# Side-chain recognition between a minibinder and TsaE

The target was the tRNA threonylcarbamoyladenosine biosynthesis protein TsaE from Bacillota.

Target sequence: MKVITNSPVETRRLGEKLGRLLAPGDLIALTGELGAGKTVLVQGIAAGLGIEDTVTSPTFLIIKEYPGKIPLYHIDAYRLAGPDELLDLGYEEYFFGQGVTVIEWADLILVLLPPAYLRIDLGPGPGGEEKRCLVFSACGQRYVKLLEELKRDVDLGC

Starting binder sequence: RRRRYRVRIRRVRSRRRDYRRNVRRLEDELRRLDLDDMDLLIRVVERPGRYVLFALFRNKRGRPVFFRVIVKTEESVEAIIDLFIDEADLLSR

Modelled complex:
Amino acid sequence: MKVITNSPVETRRLGEKLGRLLAPGDLIALTGELGAGKTVLVQGIAAGLGIEDTVTSPTFLIIKEYPGKIPLYHIDAYRLAGPDELLDLGYEEYFFGQGVTVIEWADLILVLLPPAYLRIDLGPGPGGEEKRCLVFSACGQRYVKLLEELKRDVDLGC
Amino acid sequence: RRRRYRVRIRRVRSRRRDYRRNVRRLEDELRRLDLDDMDLLIRVVERPGRYVLFALFRNKRGRPVFFRVIVKTEESVEAIIDLFIDEADLLSR
């Protein structure tokens, strides 16, 4: 599934639609270059989950936990030297727990991901500096169904 | 306007490799502390060759927000403590 967004507002709105469909235990793996819109998407996801706190990129903070009906676990793997450092942070509580886990730079920790997750690759979109291309890949039946629901709410600009 | 926070820092040393047990024990200790709205609680766990930092702050609704970070040097520990204060200020708006 491919979605083109024309602005940060549209990327955030896409995140909101996704966040409203998420359930306890869901895991989202984000990839893409610095400035590709990963954190803007996470801010939308947080809004869709009803998280009232301001969500910012963890950057130097590897894990942030935000309270809510479904808590948000925001992880940024960029500064990790490897998967072993995530072990020191107790990652199992996030990956196998009852919150929603969103991982920026998830390609750095692929070996730790469970068999089922939603992958979103973010990159530049065609024809504009603020345009983004988001490629959704479902790993597992839960996320296949999740993408079918999201597709009904989303204009496909591909 | 930036709020002033009472920053409470506790440093401990751990050599155990059972990270889940160590993390859970530290979180339980943090939860047993009586926090008010102006407290930022930080626990620095010294490990061989690294530091694991945990922070707890109550957001504007009084609910706990947790941060977890790993760093390699004492200078990085001090930088992360300053970053925790900035994050607590942001979350209080």

All structures, and the effect of every mutation, were inferred from computational prediction rather than measured.

## The paired strands and their surroundings

The first candidate put arginine in place of the binder's Val52 and phenylalanine in place of its Val69. Predicted binding was far weaker, and the starting design remained the incumbent. Val69, on the strand that paired with the target, had rested against target Leu61, while Val52 had grazed target Asp88 and Leu89. Larger side chains may have crowded the interface, but no reliable pose emerged to show how.

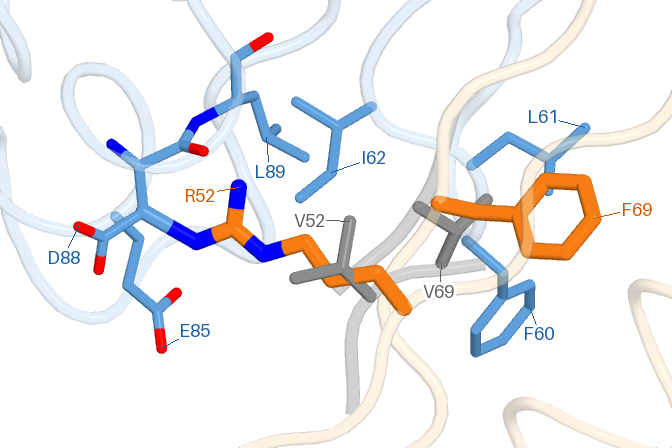
Phenylalanine in place of Val69 and arginine in place of Val52 near target Leu61, Asp88 and Leu89, with old side chains gray, new ones orange and target residues blue. Only one of the repeated predictions is pictured each time, with dashes for its possible hydrogen bonds; the description keeps to bonds found in a majority of the models.

Alanine in place of Val69 was predicted to boost binding, and this candidate became the incumbent. The alanine gave up packing against target Leu61 and only brushed target Ile62 and Leu89. A gain despite lighter contact suggested that room was limited here.

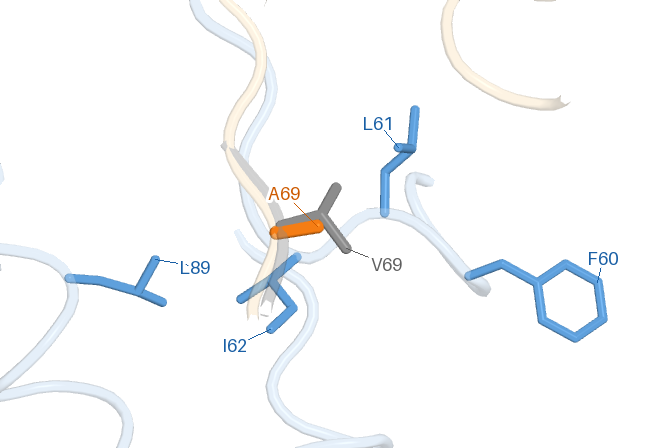
Alanine in place of Val69, with target Phe60, Leu61, Ile62 and Leu89.

With tryptophan in place of Arg68, predicted binding was much weaker. Both residues made backbone hydrogen bonds with target Ile62 and Ile63 and lay against target Ile63 and Tyr94. Tryptophan, however, exchanged the salt bridge to target Glu65 for a hydrogen bond and lost a hydrogen bond to the backbone of target Leu89. Its rigid bulk, perhaps compounded by the lost charge, may have suited the site poorly.

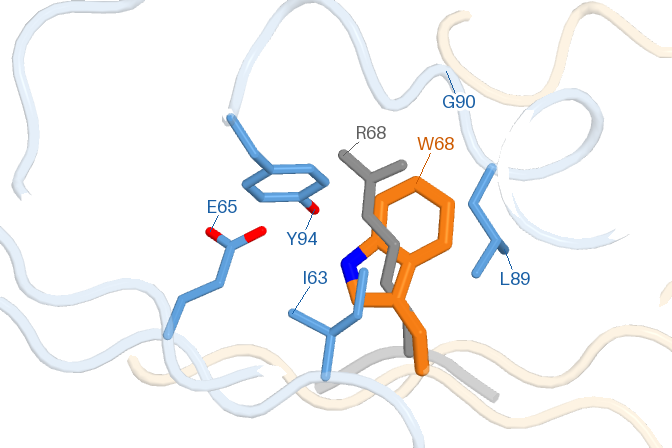
Tryptophan in place of Arg68, with target Ile63, Glu65, Leu89 and Tyr94.

The next candidate had alanine in place of Arg68, histidine in place of Lys72 and glutamate in place of Leu83. It was expected to be a stronger binder, and all three mutations were carried forward. Ala68 preserved the strand pairing without the salt bridge, and His72, in a loop, hydrogen-bonded to target Glu85, which lysine had scarcely reached. On the binder's second helix, Glu83 kept leucine's contact with target Phe60 and added hydrogen bonds to the backbone of target Thr59, Phe60 and Leu61. A carboxylate suits exposed backbone amides, although no mutation could be credited separately.

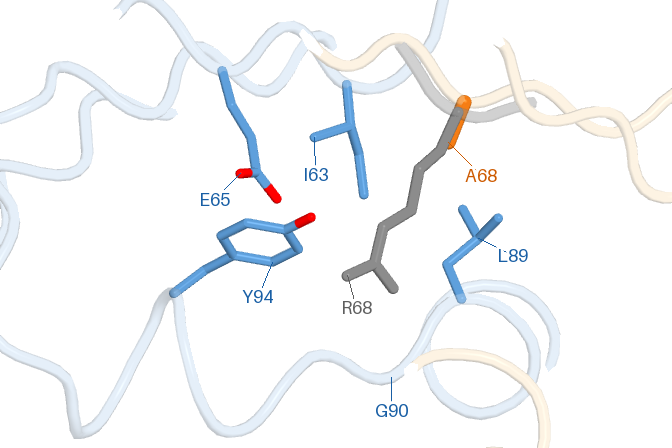
Alanine in place of Arg68, with target Ile63, Glu65, Leu89 and Tyr94.

## The target's acidic flanks

Proline in place of Arg50, valine in place of Asn59 and leucine in place of Ile80 were together predicted to diminish binding greatly. In the incumbent, Arg50 formed salt bridges with target Asp84 and Asp88, Asn59 hydrogen-bonded to target Asp53, and Ile80 leaned on target Phe60. Proline removed a charge and may have distorted its strand, but the modelled complex was too uncertain to identify a cause.

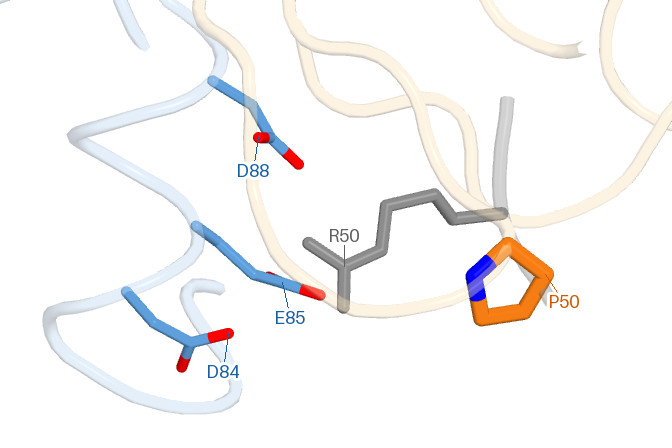
Proline in place of Arg50, laid onto the incumbent's pose beside target Asp84, Glu85 and Asp88.

A candidate with phenylalanine in place of Tyr19 and lysine in place of both Arg20 and Arg63 was expected to be a weaker binder. Tyr19, on the first helix, had lain against target Asp88 and Gly90, whereas phenylalanine found no lasting partner. The salt bridges from binder Arg17 to target Asp88 and from binder Arg50 to target Asp84 also disappeared. Lys63 still met target Pro67, and position 20 had no stable contact before or after, so suspicion fell tentatively on the missing hydroxyl.

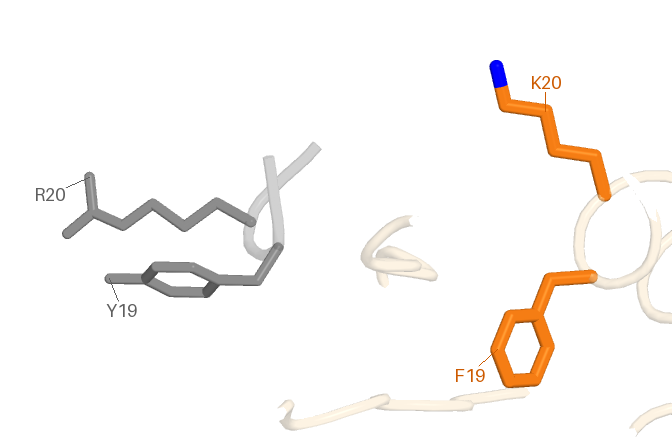
Phenylalanine in place of Tyr19 and lysine in place of Arg20, with the old binder laid onto the new pose.

Tyrosine in place of Arg17, lysine in place of Arg20 and isoleucine in place of Phe67 made predicted binding far weaker. Tyr17 could not maintain the salt bridge to target Asp88, and Lys20 remained unengaged. Ile67 touched target Leu61 but no longer reached target Lys64 as the aromatic ring had. Lost charge, lost packing or both could have been responsible.

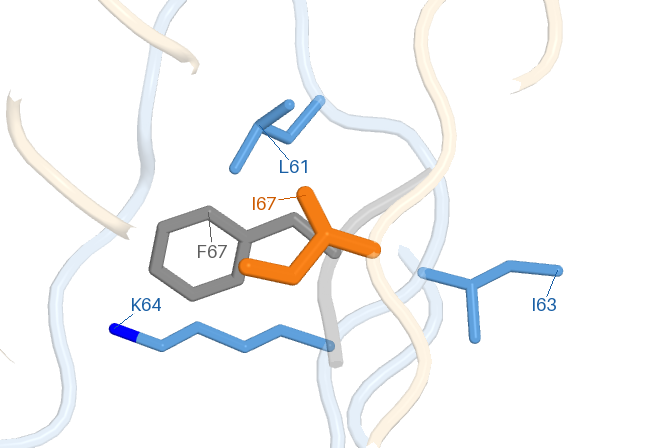
Isoleucine in place of Phe67, with target Leu61, Ile63 and Lys64.

Arginine in place of Val23 gave stronger predicted binding and a new incumbent. Valine had made no persistent contact from the first helix, but the longer, positive arginine reached target Glu65 and formed a salt bridge. It plausibly supplied the partner that this glutamate had lost with binder Arg68. Elsewhere, binder Arg50 gained a salt bridge to target Glu85.

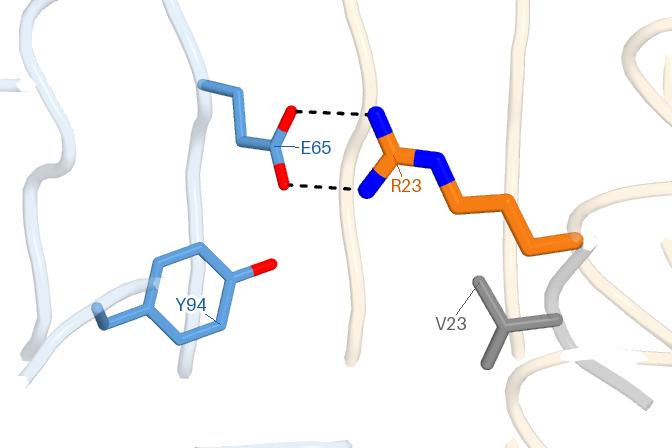
Arginine in place of Val23 near target Glu65 and Tyr94, with the old binder laid onto the new pose.

## The loop around target Phe60

Leucine in place of Phe67, valine in place of Ile80 and tryptophan in place of Glu83 were predicted to diminish binding. Leu67 and Val80 kept their predecessors' partners. Trp83 covered target Phe60 and Leu61 but lost glutamate's hydrogen bonds to the loop backbone, and binder Glu87 lost its hydrogen bond to target Thr56. Nonpolar contact seemed a poor substitute for these polar ones.

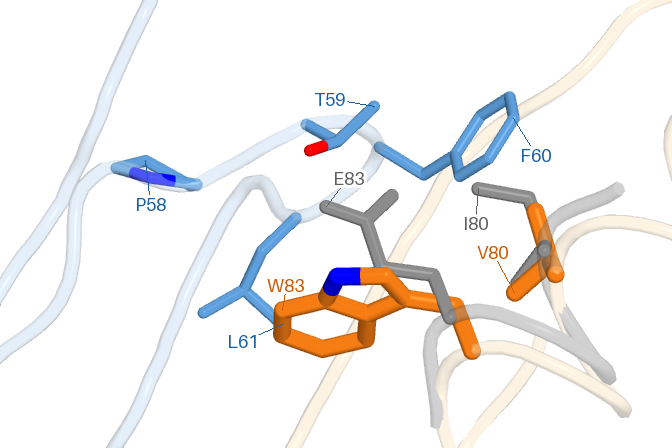
Tryptophan in place of Glu83 and valine in place of Ile80, with target Pro58 through Leu61.

Another candidate combined histidine in place of Arg23, tyrosine in place of Phe66 and phenylalanine in place of Glu83, and was expected to be a much weaker binder. Tyr66 preserved the backbone pairing with target Glu65, but His23 lost the salt bridge to that residue. Phe83 lay against target Phe60 and Leu61 without bonding to their backbone. Both polar losses probably mattered, in unknown shares.

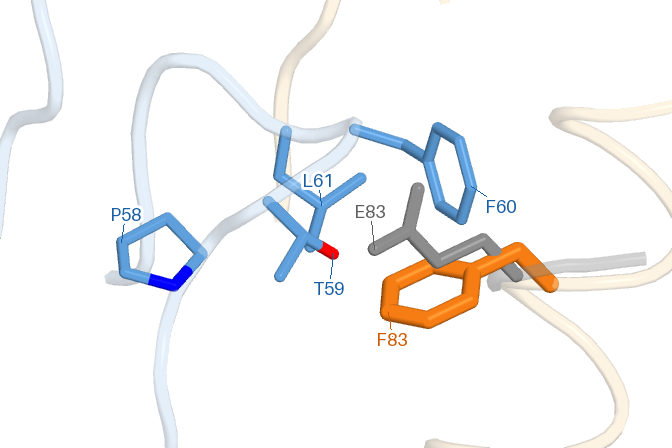
Phenylalanine in place of Glu83, with target Pro58 through Leu61.

## The helix around target Glu85

Histidine in place of Arg50 left predicted binding about the same, and the incumbent stayed. A hydrogen bond to target Asp88 replaced salt bridges to target Asp84, Glu85 and Asp88. Those bridges apparently contributed little extra, as often happens when water competes for charged groups.

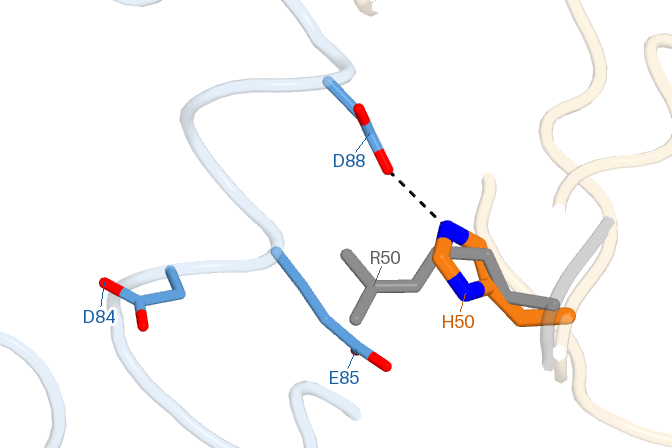
Histidine in place of Arg50, with target Asp84, Glu85 and Asp88.

Phenylalanine in place of His72 was predicted to diminish binding sharply. Histidine had hydrogen-bonded to target Glu85, which a phenyl ring cannot do. This suggested a need for polarity beside the carboxylate, though the candidate could not be placed on the target with confidence.

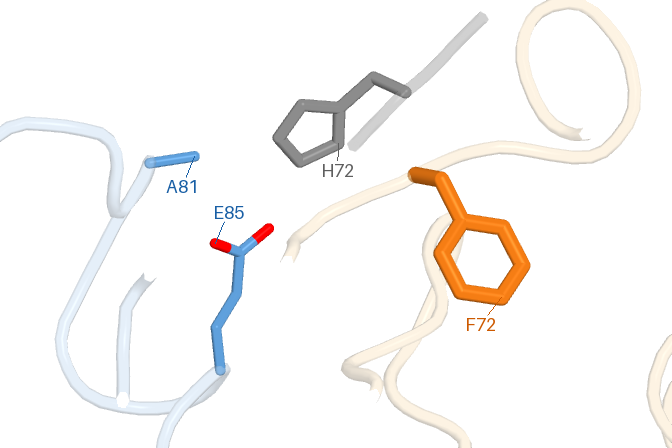
Phenylalanine in place of His72, laid onto the incumbent's pose beside target Ala81 and Glu85.

## Target Leu61 and the adjoining strand

With valine in place of Ile80 and isoleucine in place of Phe84, predicted binding was stronger, and both mutations joined the incumbent. The smaller side chains still met target Phe60 and Leu61, respectively. Binder Ala69 and Glu87 now also lay against Leu61, while binder Glu83 ceased to pack there. Trimming this helix face may have let the target loop settle more comfortably.

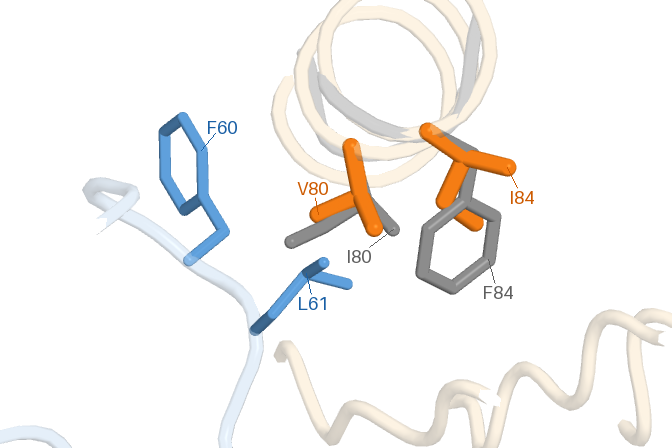
Valine in place of Ile80 and isoleucine in place of Phe84, with target Phe60 and Leu61.

Leucine in place of Ala69 was expected to make a far weaker binder. Alanine had fitted against target Leu61, whereas leucine yielded no dependable pose. This single mutation reinforced the inference that the site had room for little more than a methyl group.

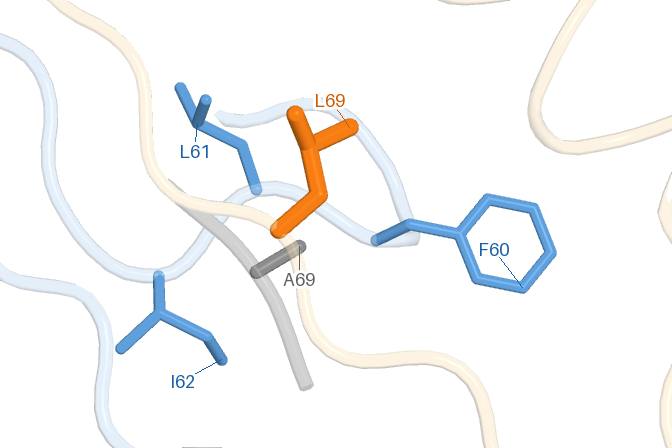
Leucine in place of Ala69, with target Phe60, Leu61 and Ile62.

Valine in place of Pro64 and tyrosine in place of Val65 produced no appreciable change in predicted binding and were not retained. Val64, like proline, only skimmed target Pro67. Tyr65 kept valine's contact with Pro67, reached target Tyr66 and hydrogen-bonded to target Asp53. Binder Asn59 lost its own hold on Asp53, so gain and loss may have cancelled.

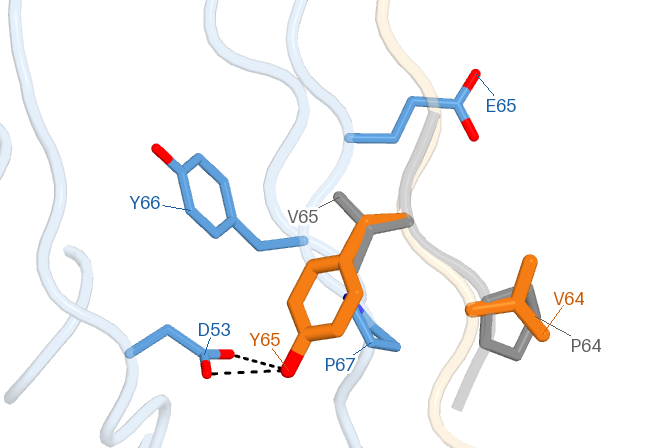
Tyrosine in place of Val65 and valine in place of Pro64, with target Asp53, Tyr66 and Pro67.

For isoleucine in place of Tyr19 together with arginine in place of Phe67, predicted binding was weaker. Ile19 still touched target Leu89 and Gly90. Arg67 retained contact with target Leu61 and Lys64, reached target Tyr66 and hydrogen-bonded to the backbone of target Glu65. Packing shifted around target Pro58 and Leu61, but the contacts did not clearly explain the result.

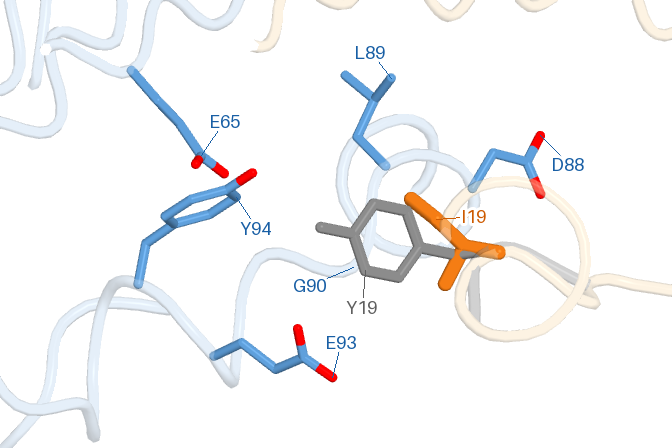
Isoleucine in place of Tyr19, with target Asp88, Leu89, Gly90 and Tyr94.

Valine in place of Ala69, histidine in place of Ile70 and serine in place of Glu87 were predicted to diminish binding severely. Valine returned bulk beside target Leu61. His70 gained a hydrogen bond to target Asp88 but lost isoleucine's nonpolar contact with target Ile62. The short, neutral Ser87 kept neither the hydrogen bond to target Thr56 nor the salt bridge to target Lys64. Any of these could have contributed.

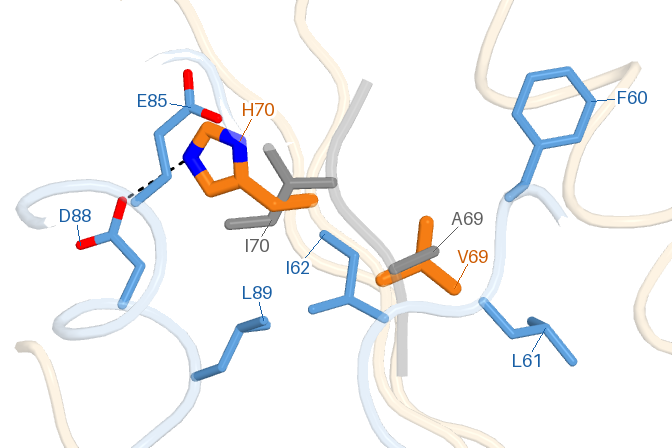
Histidine in place of Ile70 and valine in place of Ala69, with target Leu61, Ile62, Asp88 and Leu89.

## The interface as a whole

The best design was the candidate that added Val80 and Ile84 to Arg23, Ala68, Ala69, His72 and Glu83. Its predicted binding was far stronger than the starting design's, and its interface was modelled with confidence.

Final binder sequence: RRRRYRVRIRRVRSRRRDYRRNRRRLEDELRRLDLDDMDLLIRVVERPGRYVLFALFRNKRGRPVFFAAIVHTEESVEAVIDEIIDEADLLSR

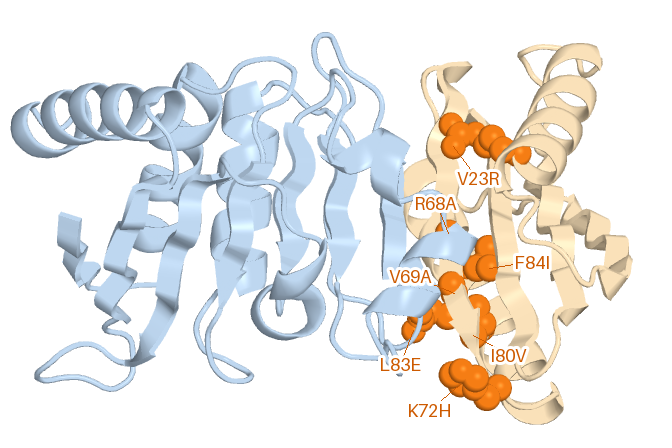
The final complex, with the target pale blue, the binder pale orange and side chains that differ from the start as orange spheres.

The predictions favored a binder strand whose positions 66 and 68 paired through their backbone with target Ile62, Ile63 and Glu65. Along it, alanine did best at 69 and sufficed at 68. The best design also kept aromatic Phe67 and aliphatic Ile70, though these were only varied alongside other positions.

On the binder's second helix, the favored combination placed Glu83 against the target loop's backbone, Glu87 beside target Thr56 and Lys64, and modest nonpolar residues at 80 and 84 against target Phe60 and Leu61. Toward the acidic flanks, the predictions favored arginine at 23 for target Glu65, a hydrogen-bonding residue at 72 for target Glu85 and, less certainly, retention of binder Arg17 and Tyr19. Binder positions 50, 64 and 65 tolerated some change.

They argued most directly against bulk at binder position 69, tryptophan at 68 and phenylalanine at 72, and more tentatively against aromatic rings at 83 and proline at 50.